# Reshaping a nanobody against a DUF2795 domain

A proline, its side chain curled back onto its own backbone, sits in a loop of a small DUF2795 domain-containing protein from Micromonosporaceae. That protein is our target, and the binder is a nanobody. Every structure and binding effect here is computed, and nothing has been measured.

Target sequence: MTDPAVRQDLDDLLDDIYHGQERISQAEIQRRAVAAELPAELLTRISALPEGEYAMDEAADLLGGSGV

Starting nanobody: EVQLVESGGGQVETGGSLRLSCQASGSPVDLNMAAWFRQRPGKEREFVATIKLGIGQTTYGSSVKGRFTISRDNAKSTVYLQMNSLKPEDTAVYYCYAWKPDSDSWGQGTQVTVSS

Modelled complex:
């Protein structure tokens, strides 16, 4: 289960980077997450995503990892 | 290490259906996740669907939700993509991807062509 504060940071990042764009690459998500100083656990999850483009809801589901 | 082989691609008319298979071999026992990606002509590779192999939880790309279904048969070490209501924009090479904590693998791809 992702920490609520960490989850909020993820949601804020995704809302920011997908403004005006439908799909963003893993590399760009990672670059923006590092620049926004997201927690290490999120940076690790982002780095594990296969290289490819993701829509916002796809990234939120994959990185949010509710898993319950 | 895990080797992945896709099959089931081919040519189909708009509105048709295809079922892709991804067979895992080598050391598939501890795979956590499998996914399908596709690369459309002139485009970057994009996410299509994923499944958590242990619990069966799925996530779909917004452009395929409601039309495609990912599933697994753990006994056969196989992951499937059922593609219904196919459109010309679904034409792409489809790649299977799978990973476990210390390694990952891509298949070589299978061509899907949807004619109008």
């Amino acid at each position: 289960m992702t920490d609520p504060a960490v989850r909020q940071d993820l949601d804020d990042l995704l809302d920011d980077i997908y403004h005006g764009q439908e799909r963003i690459s893993q590399a760009e998500i990672q670059r923006r997450a590092v620049a926004a100083e997201l927690p290490a656990e999120l940076l690790t999850r982002i780095s594990a995503l296969p290289e490819g483009e993701y829509a916002m809801d796809e990234a939120a589901d994959l990185l949010g990892g509710s898993g319950v | 290490e895990v080797q992945l082989v896709e099959s089931g691609g081919g040519q189909v008319e708009t509105g048709g259906s295809l079922r892709l298979s991804c067979q895992a071999s080598g050391s598939p026992v501890d795979l956590n996740m499998a996914a399908w990606f596709r690369q459309r002509p002139g485009k970057e590779r994009e996410f299509v669907a994923t499944i958590k192999l242990g619990i069966g939880q799925t996530t779909y790309g917004s452009s395929v939700k409601g039309r495609f279904t990912i599933s697994r048969d753990n006994a056969k070490s196989t992951v499937y993509l059922q593609m219904n209501s196919l459109k010309p924009e679904d034409t792409a090479v489809y790649y299977c991807y799978a990973w476990k904590p210390d390694s990952d693998s891509w298949g070589q791809g299978t061509q899907v062509t949807v004619s109008s």

Residues are numbered sequentially along each chain, without an antibody numbering scheme. Mutations are always in the nanobody, whose variable loops are CDR1, CDR2 and CDR3. Each mutant is made from and compared with the parent, the best design so far.

1. The first mutation is Thr59 to Tyr in CDR2. The starting nanobody has no reliable placement on the target, so the threonine has no known partners. The mutation is predicted to weaken binding. The placement stays uncertain, leaving no contacts to explain why.

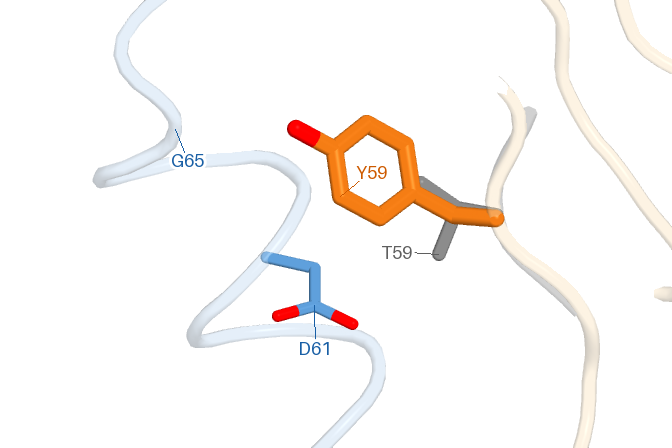
Thr59 to Tyr near the target's Asp61 and Gly65, with the old side chain gray, the new one orange and target residues blue. Throughout, dashed lines are the polar contacts of just the one model drawn; the description keeps to bonds found in a majority of the models.

2. Thr59 to Ala comes with Tyr97 to Pro in CDR3, again with no established contacts. If both are made, binding is likely to be poorer. The mutant does not dock convincingly either. Proline could distort the base of CDR3, but neither mutation can be singled out.

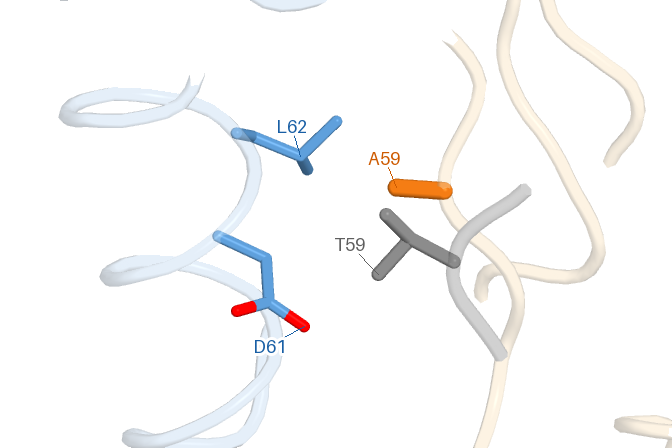
Thr59 to Ala, with the target's Asp61 and Leu62.

3. Pro28 to Leu and Met33 to Asn change two CDR1 residues with no known partners. Under this pair, predicted affinity hardly moves. Neither new side chain keeps in contact with the target, and the parent stays.

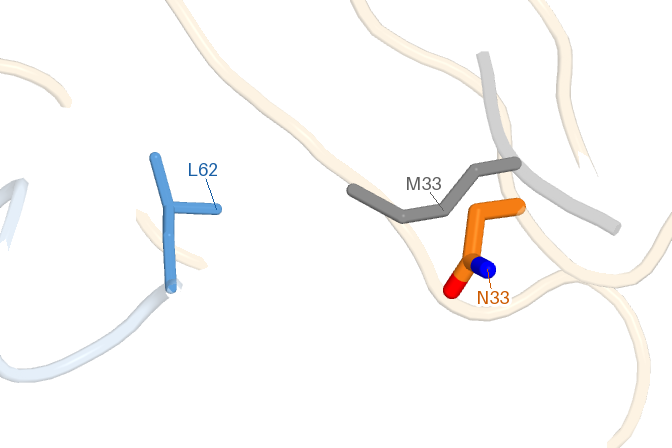
Met33 to Asn, with the target's Leu62.

4. Lys52 to Leu in CDR2 and Tyr97 to Met remove a charge and an aromatic ring, neither yet placed against the target. In the model, the pair seems to hurt binding. With the docking still uncertain, the cause is unclear.

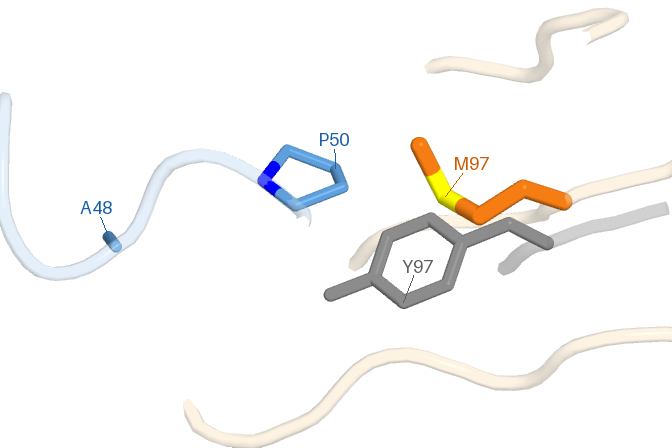
Tyr97 to Met, with the target's Ala48 and Pro50.

5. Val29 to Ser makes a CDR1 position with no known contacts smaller and polar. By the model's reckoning, this mutant binds about as well as the parent. It too lacks a dependable placement and is set aside.

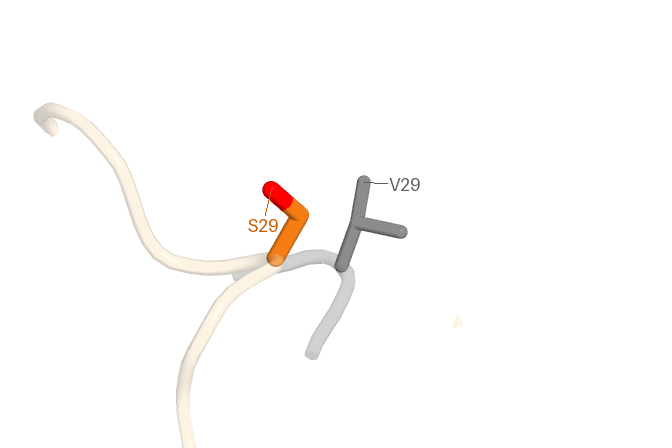
Val29 to Ser, with no target residue close enough to draw.

6. Met33 to Trp swaps a flexible side chain, still without known partners, for a broad aromatic one. This is predicted to strengthen binding. The nanobody now has a credible position, with Trp33 resting against the target's Pro50 and Val68. Both are nonpolar, and covering them with a ring probably provides an anchor. This mutant becomes the parent.

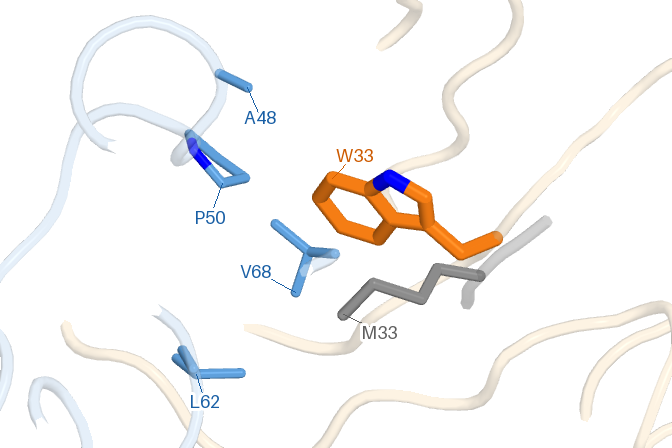
Met33 to Trp, with the target's Ala48, Pro50, Leu62 and Val68.

7. Trp33 to Phe shrinks the ring that lies against the target's Pro50 and Val68. If this change is made, binding is likely to be far poorer. The model can no longer place the nanobody reliably. In this parent, the smaller ring may cover too little surface to hold the complex together.

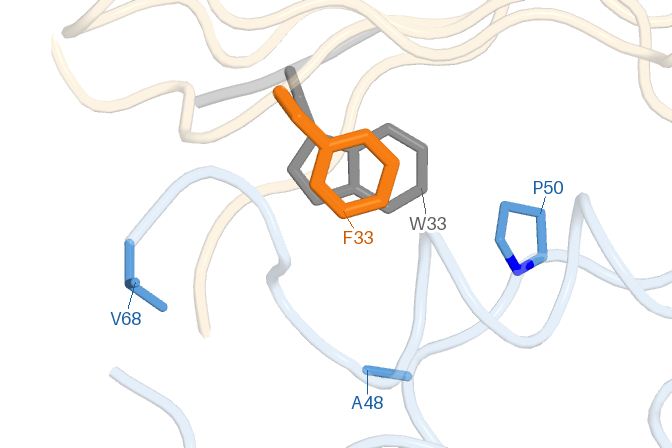
Trp33 to Phe, with the target's Ala48, Pro50 and Val68.

8. Gln57 to Ala trims a CDR2 residue that grazes the target's Ser66, while Pro101 to Gly changes a CDR3 residue with no lasting contact. Under these mutations, predicted affinity drops sharply. The docking becomes uncertain. So little direct contact hardly explains this, though glycine might make CDR3 too flexible.

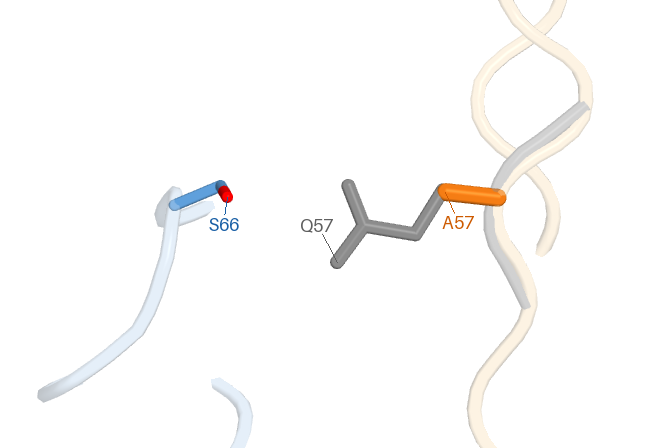
Gln57 to Ala, laid onto the parent's pose, with the target's Ser66.

9. Lys52 to Val replaces a side chain that hydrogen-bonds to the backbone of the target's Ser66 and Gly67. The change seems to hurt modelled binding badly. No reliable placement survives. Valine is short and its side chain cannot donate hydrogen bonds, so it presumably lets go of the target's tail.

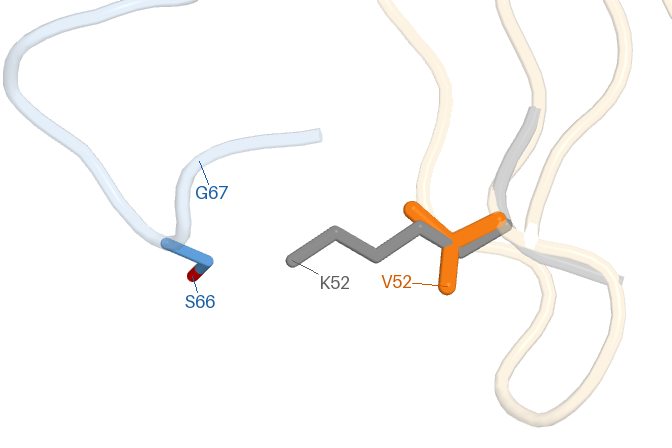
Lys52 to Val, laid onto the parent's pose, with the target's Ser66 and Gly67.

10. Tyr97 to Leu replaces a ring that lies against the target's Pro50. By the model's reckoning, this is a weaker binder than the parent. Leu97 still meets the proline, but Trp33 leaves it and picks up the target's Leu62. Nanobody Thr59 gains contact with the target's Asp61, and Trp99 hydrogen-bonds to the backbone of the target's Ala48. These additions may not make up for the displaced tryptophan.

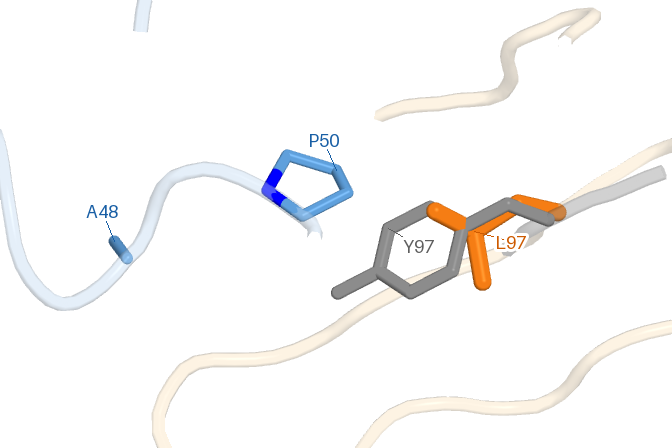
Tyr97 to Leu, with the target's Ala48 and Pro50.

11. Thr50 to Met lengthens a CDR2 residue that only brushes the target's Leu62, and Trp99 to Arg replaces a CDR3 residue with no lasting contact. Together they are predicted to strengthen binding greatly. Met50 fits against the target's Leu62 and Val68, Arg99 grazes its Ala48, and Lys52 gains a hydrogen bond to its Ser66. Methionine plausibly fills a nonpolar gap, although the credit cannot be divided. Both mutations carry forward.

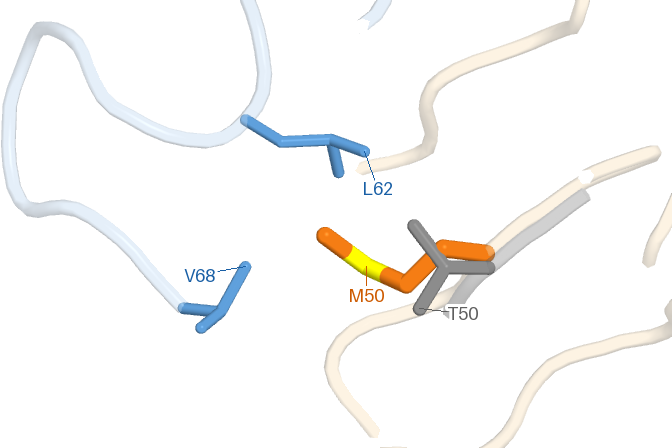
Thr50 to Met, with the target's Leu62 and Val68.

12. Lys52 to Gln is paired with Tyr97 to Arg. The lysine hydrogen-bonds to the target's Ser66 and Gly67 backbone and lies against Val68, while the tyrosine covers Pro50. If both are replaced, binding is likely to be much poorer. Gln52 holds no steady contact and Arg97 scarcely reaches the proline. A new hydrogen bond from nanobody Ser62 to the target's Asp57 apparently cannot offset loosening both areas.

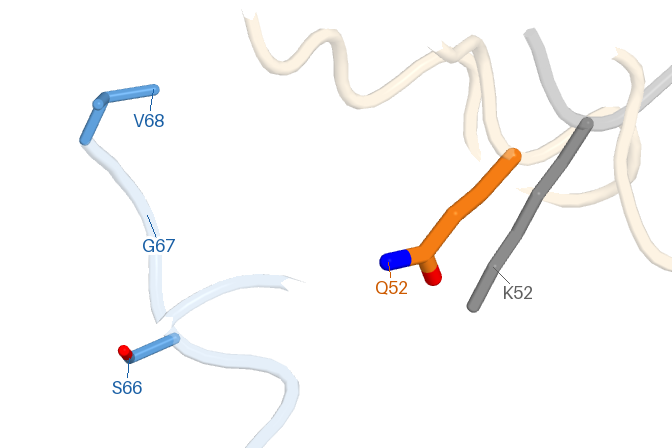
Lys52 to Gln, with the target's Ser66, Gly67 and Val68.

13. Trp33 to Phe and Tyr97 to Leu now come together. Both old rings touch the target's Pro50, and the tryptophan also meets Val68. Under this pair, predicted affinity moves upward. The new residues keep those partners. Nanobody Phe37 gains contact with the target's Gly52 and Arg99 hydrogen-bonds to the backbone of its Ala48, while Trp106 leaves the proline. Each mutation alone was unfavorable in the earlier parent, so the smaller side chains may fit better together, or may depend on Met50 and Arg99. This is the new parent.

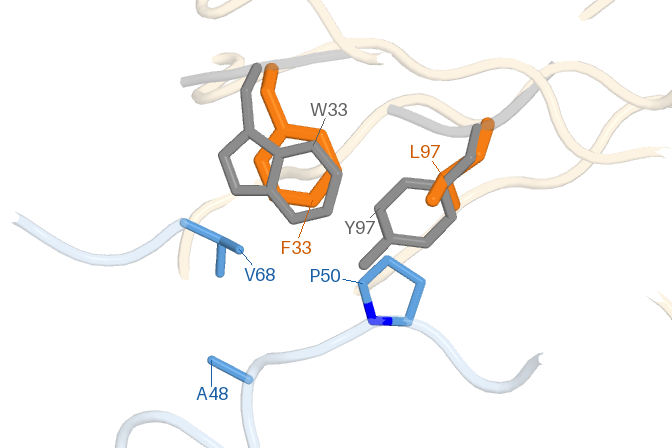
Trp33 to Phe and Tyr97 to Leu, with the target's Ala48, Pro50 and Val68.

14. Ala34 to Leu, at a CDR1 position with no steady target contact, accompanies Lys52 to Gln, which replaces the residue holding the target's Ser66, Gly67 and Val68. The combination seems to hurt predicted binding. Leu34 finds no partner. Gln52 keeps the hydrogen bonds but loses Val68, and nanobody Phe37 leaves the target's Gly52. Hydrogen bonding alone may not be enough here.

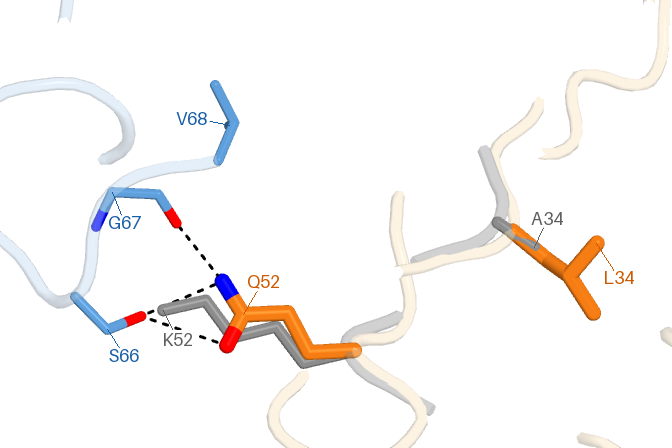
Lys52 to Gln and Ala34 to Leu, with the target's Ser66, Gly67 and Val68.

15. Lys52 to Gln is now made alone, changing the same link to the target's tail. By the model's reckoning, the mutant binds more weakly than the parent. Gln52 keeps only the bond to the target's Gly67 backbone, and Phe37 again loses Gly52. Nanobody Gln57 bonds to the target's Ser66 and Lys65 forms a salt bridge with its Asp61. Even so, glutamine falls short, probably for want of lysine's reach and charge.

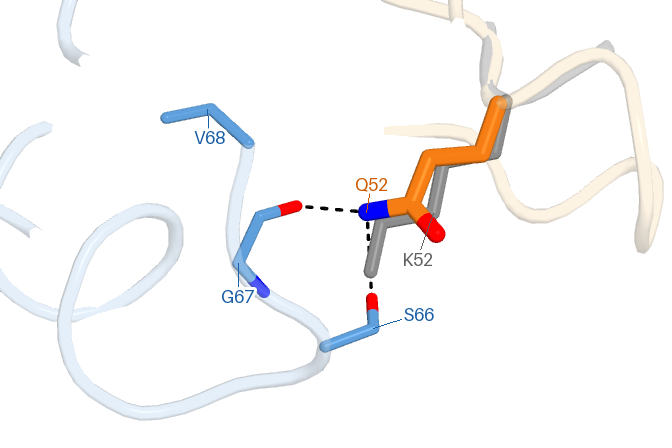
Lys52 to Gln, with the target's Ser66, Gly67 and Val68.

16. Lys52 to Ser shortens the side chain that grips the target's tail, and Asp104 to Glu lengthens a CDR3 residue with no lasting contact. The pair is predicted to weaken binding severely. Ser52 just skims the target's Gly67, as Glu104 does its Pro50. Nanobody Lys65 pairs with the target's Asp61 and Arg99 leans on its Ala48, but the lost grip likely matters more.

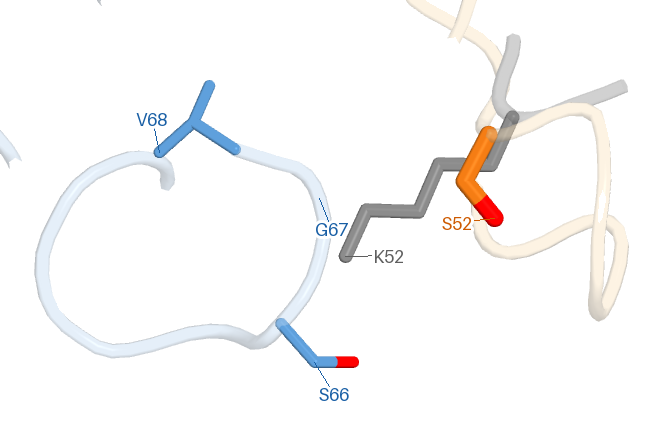
Lys52 to Ser, with the target's Ser66, Gly67 and Val68.

17. Met50 to Thr and Lys52 to Glu alter the residues covering the target's Leu62 and its tail from Ser66 to Val68. If both are made, binding is likely to be far poorer. Thr50 hardly reaches Leu62 and Glu52 has no steady partner, though Arg99 settles against the target's Pro50. Lost packing and a negative charge facing an acidic target could both contribute.

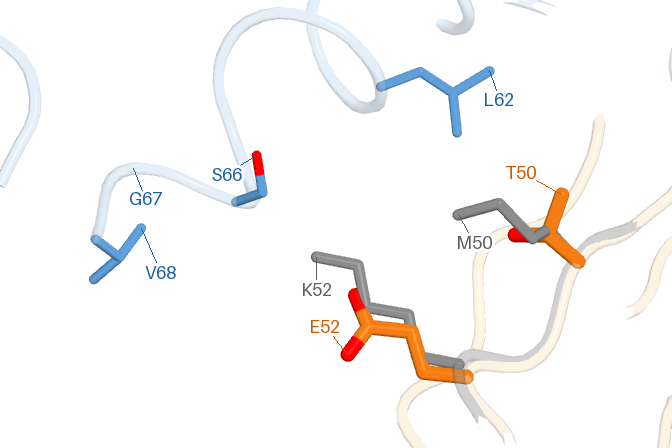
Lys52 to Glu and Met50 to Thr, with the target's Leu62, Ser66, Gly67 and Val68.

18. Asp30 to Ser changes a CDR1 residue with no steady contact, and Phe33 to Asn removes the ring from the target's Pro50 and Val68. Under these mutations, predicted affinity falls steeply. Ser30 finds no partner, Asn33 only grazes Val68, and Lys52 loses that valine, while Arg99 moves against the proline. A small polar side chain is probably a poor cover for this nonpolar patch.

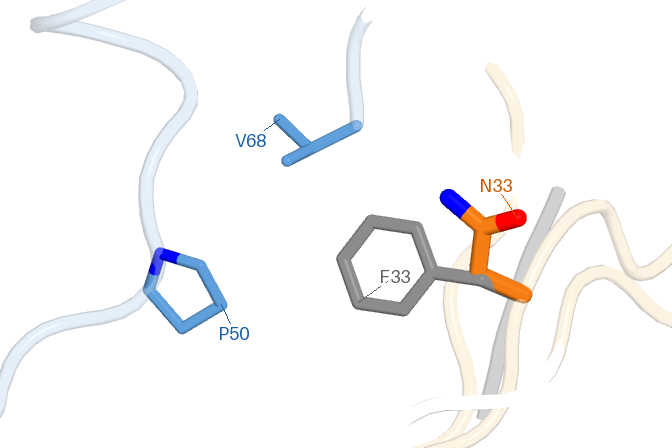
Phe33 to Asn, with the target's Pro50 and Val68.

The best design is mutant 13, which differs from the start by Met33 to Phe, Thr50 to Met, Tyr97 to Leu and Trp99 to Arg. It docks with confidence and is predicted to bind far better than the starting nanobody.

Final nanobody: EVQLVESGGGQVETGGSLRLSCQASGSPVDLNFAAWFRQRPGKEREFVAMIKLGIGQTTYGSSVKGRFTISRDNAKSTVYLQMNSLKPEDTAVYYCLARKPDSDSWGQGTQVTVSS

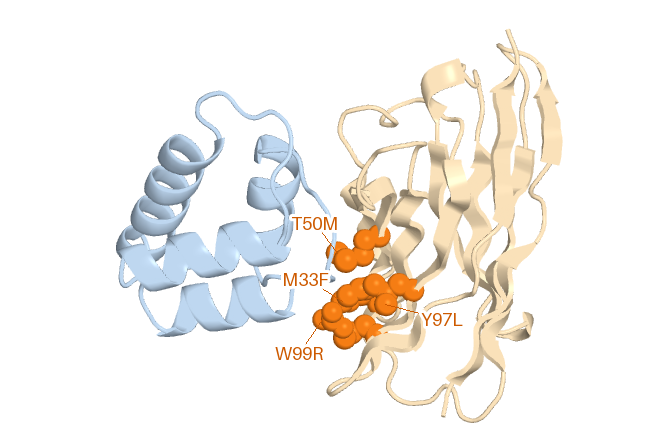
The whole final complex, with the target pale blue, the nanobody pale orange and the side chains that differ from the start as orange spheres.

The predictions favor nonpolar cover for the target's Pro50, Leu62 and Val68, supplied by an aromatic ring at nanobody position 33, methionine at 50 and leucine at 97. The preferred sizes at 33 and 97 depend on their neighbors, so they are best judged together. Lysine is favored at 52, where it hydrogen-bonds to the target's Ser66 and Gly67 and lies along Val68. Arg99 adds a bond to the target's Ala48 backbone.

The nanobody's unmutated framework carries much of the remaining interface. Phe37 meets the target's Pro50, Gly52 and Tyr54, while Phe47 meets its Tyr54, Glu58 and Leu62. The backbones of Arg45 and Phe47 hydrogen-bond to that of the target's Glu53, and Glu46 forms a salt bridge with its Arg23.

The predictions argue against replacing Lys52, and against combinations that put a small polar residue at 33 or 50, or arginine at 97. New polar contacts elsewhere do not rescue the mutants that loosen this hold on the target's nonpolar patch and tail.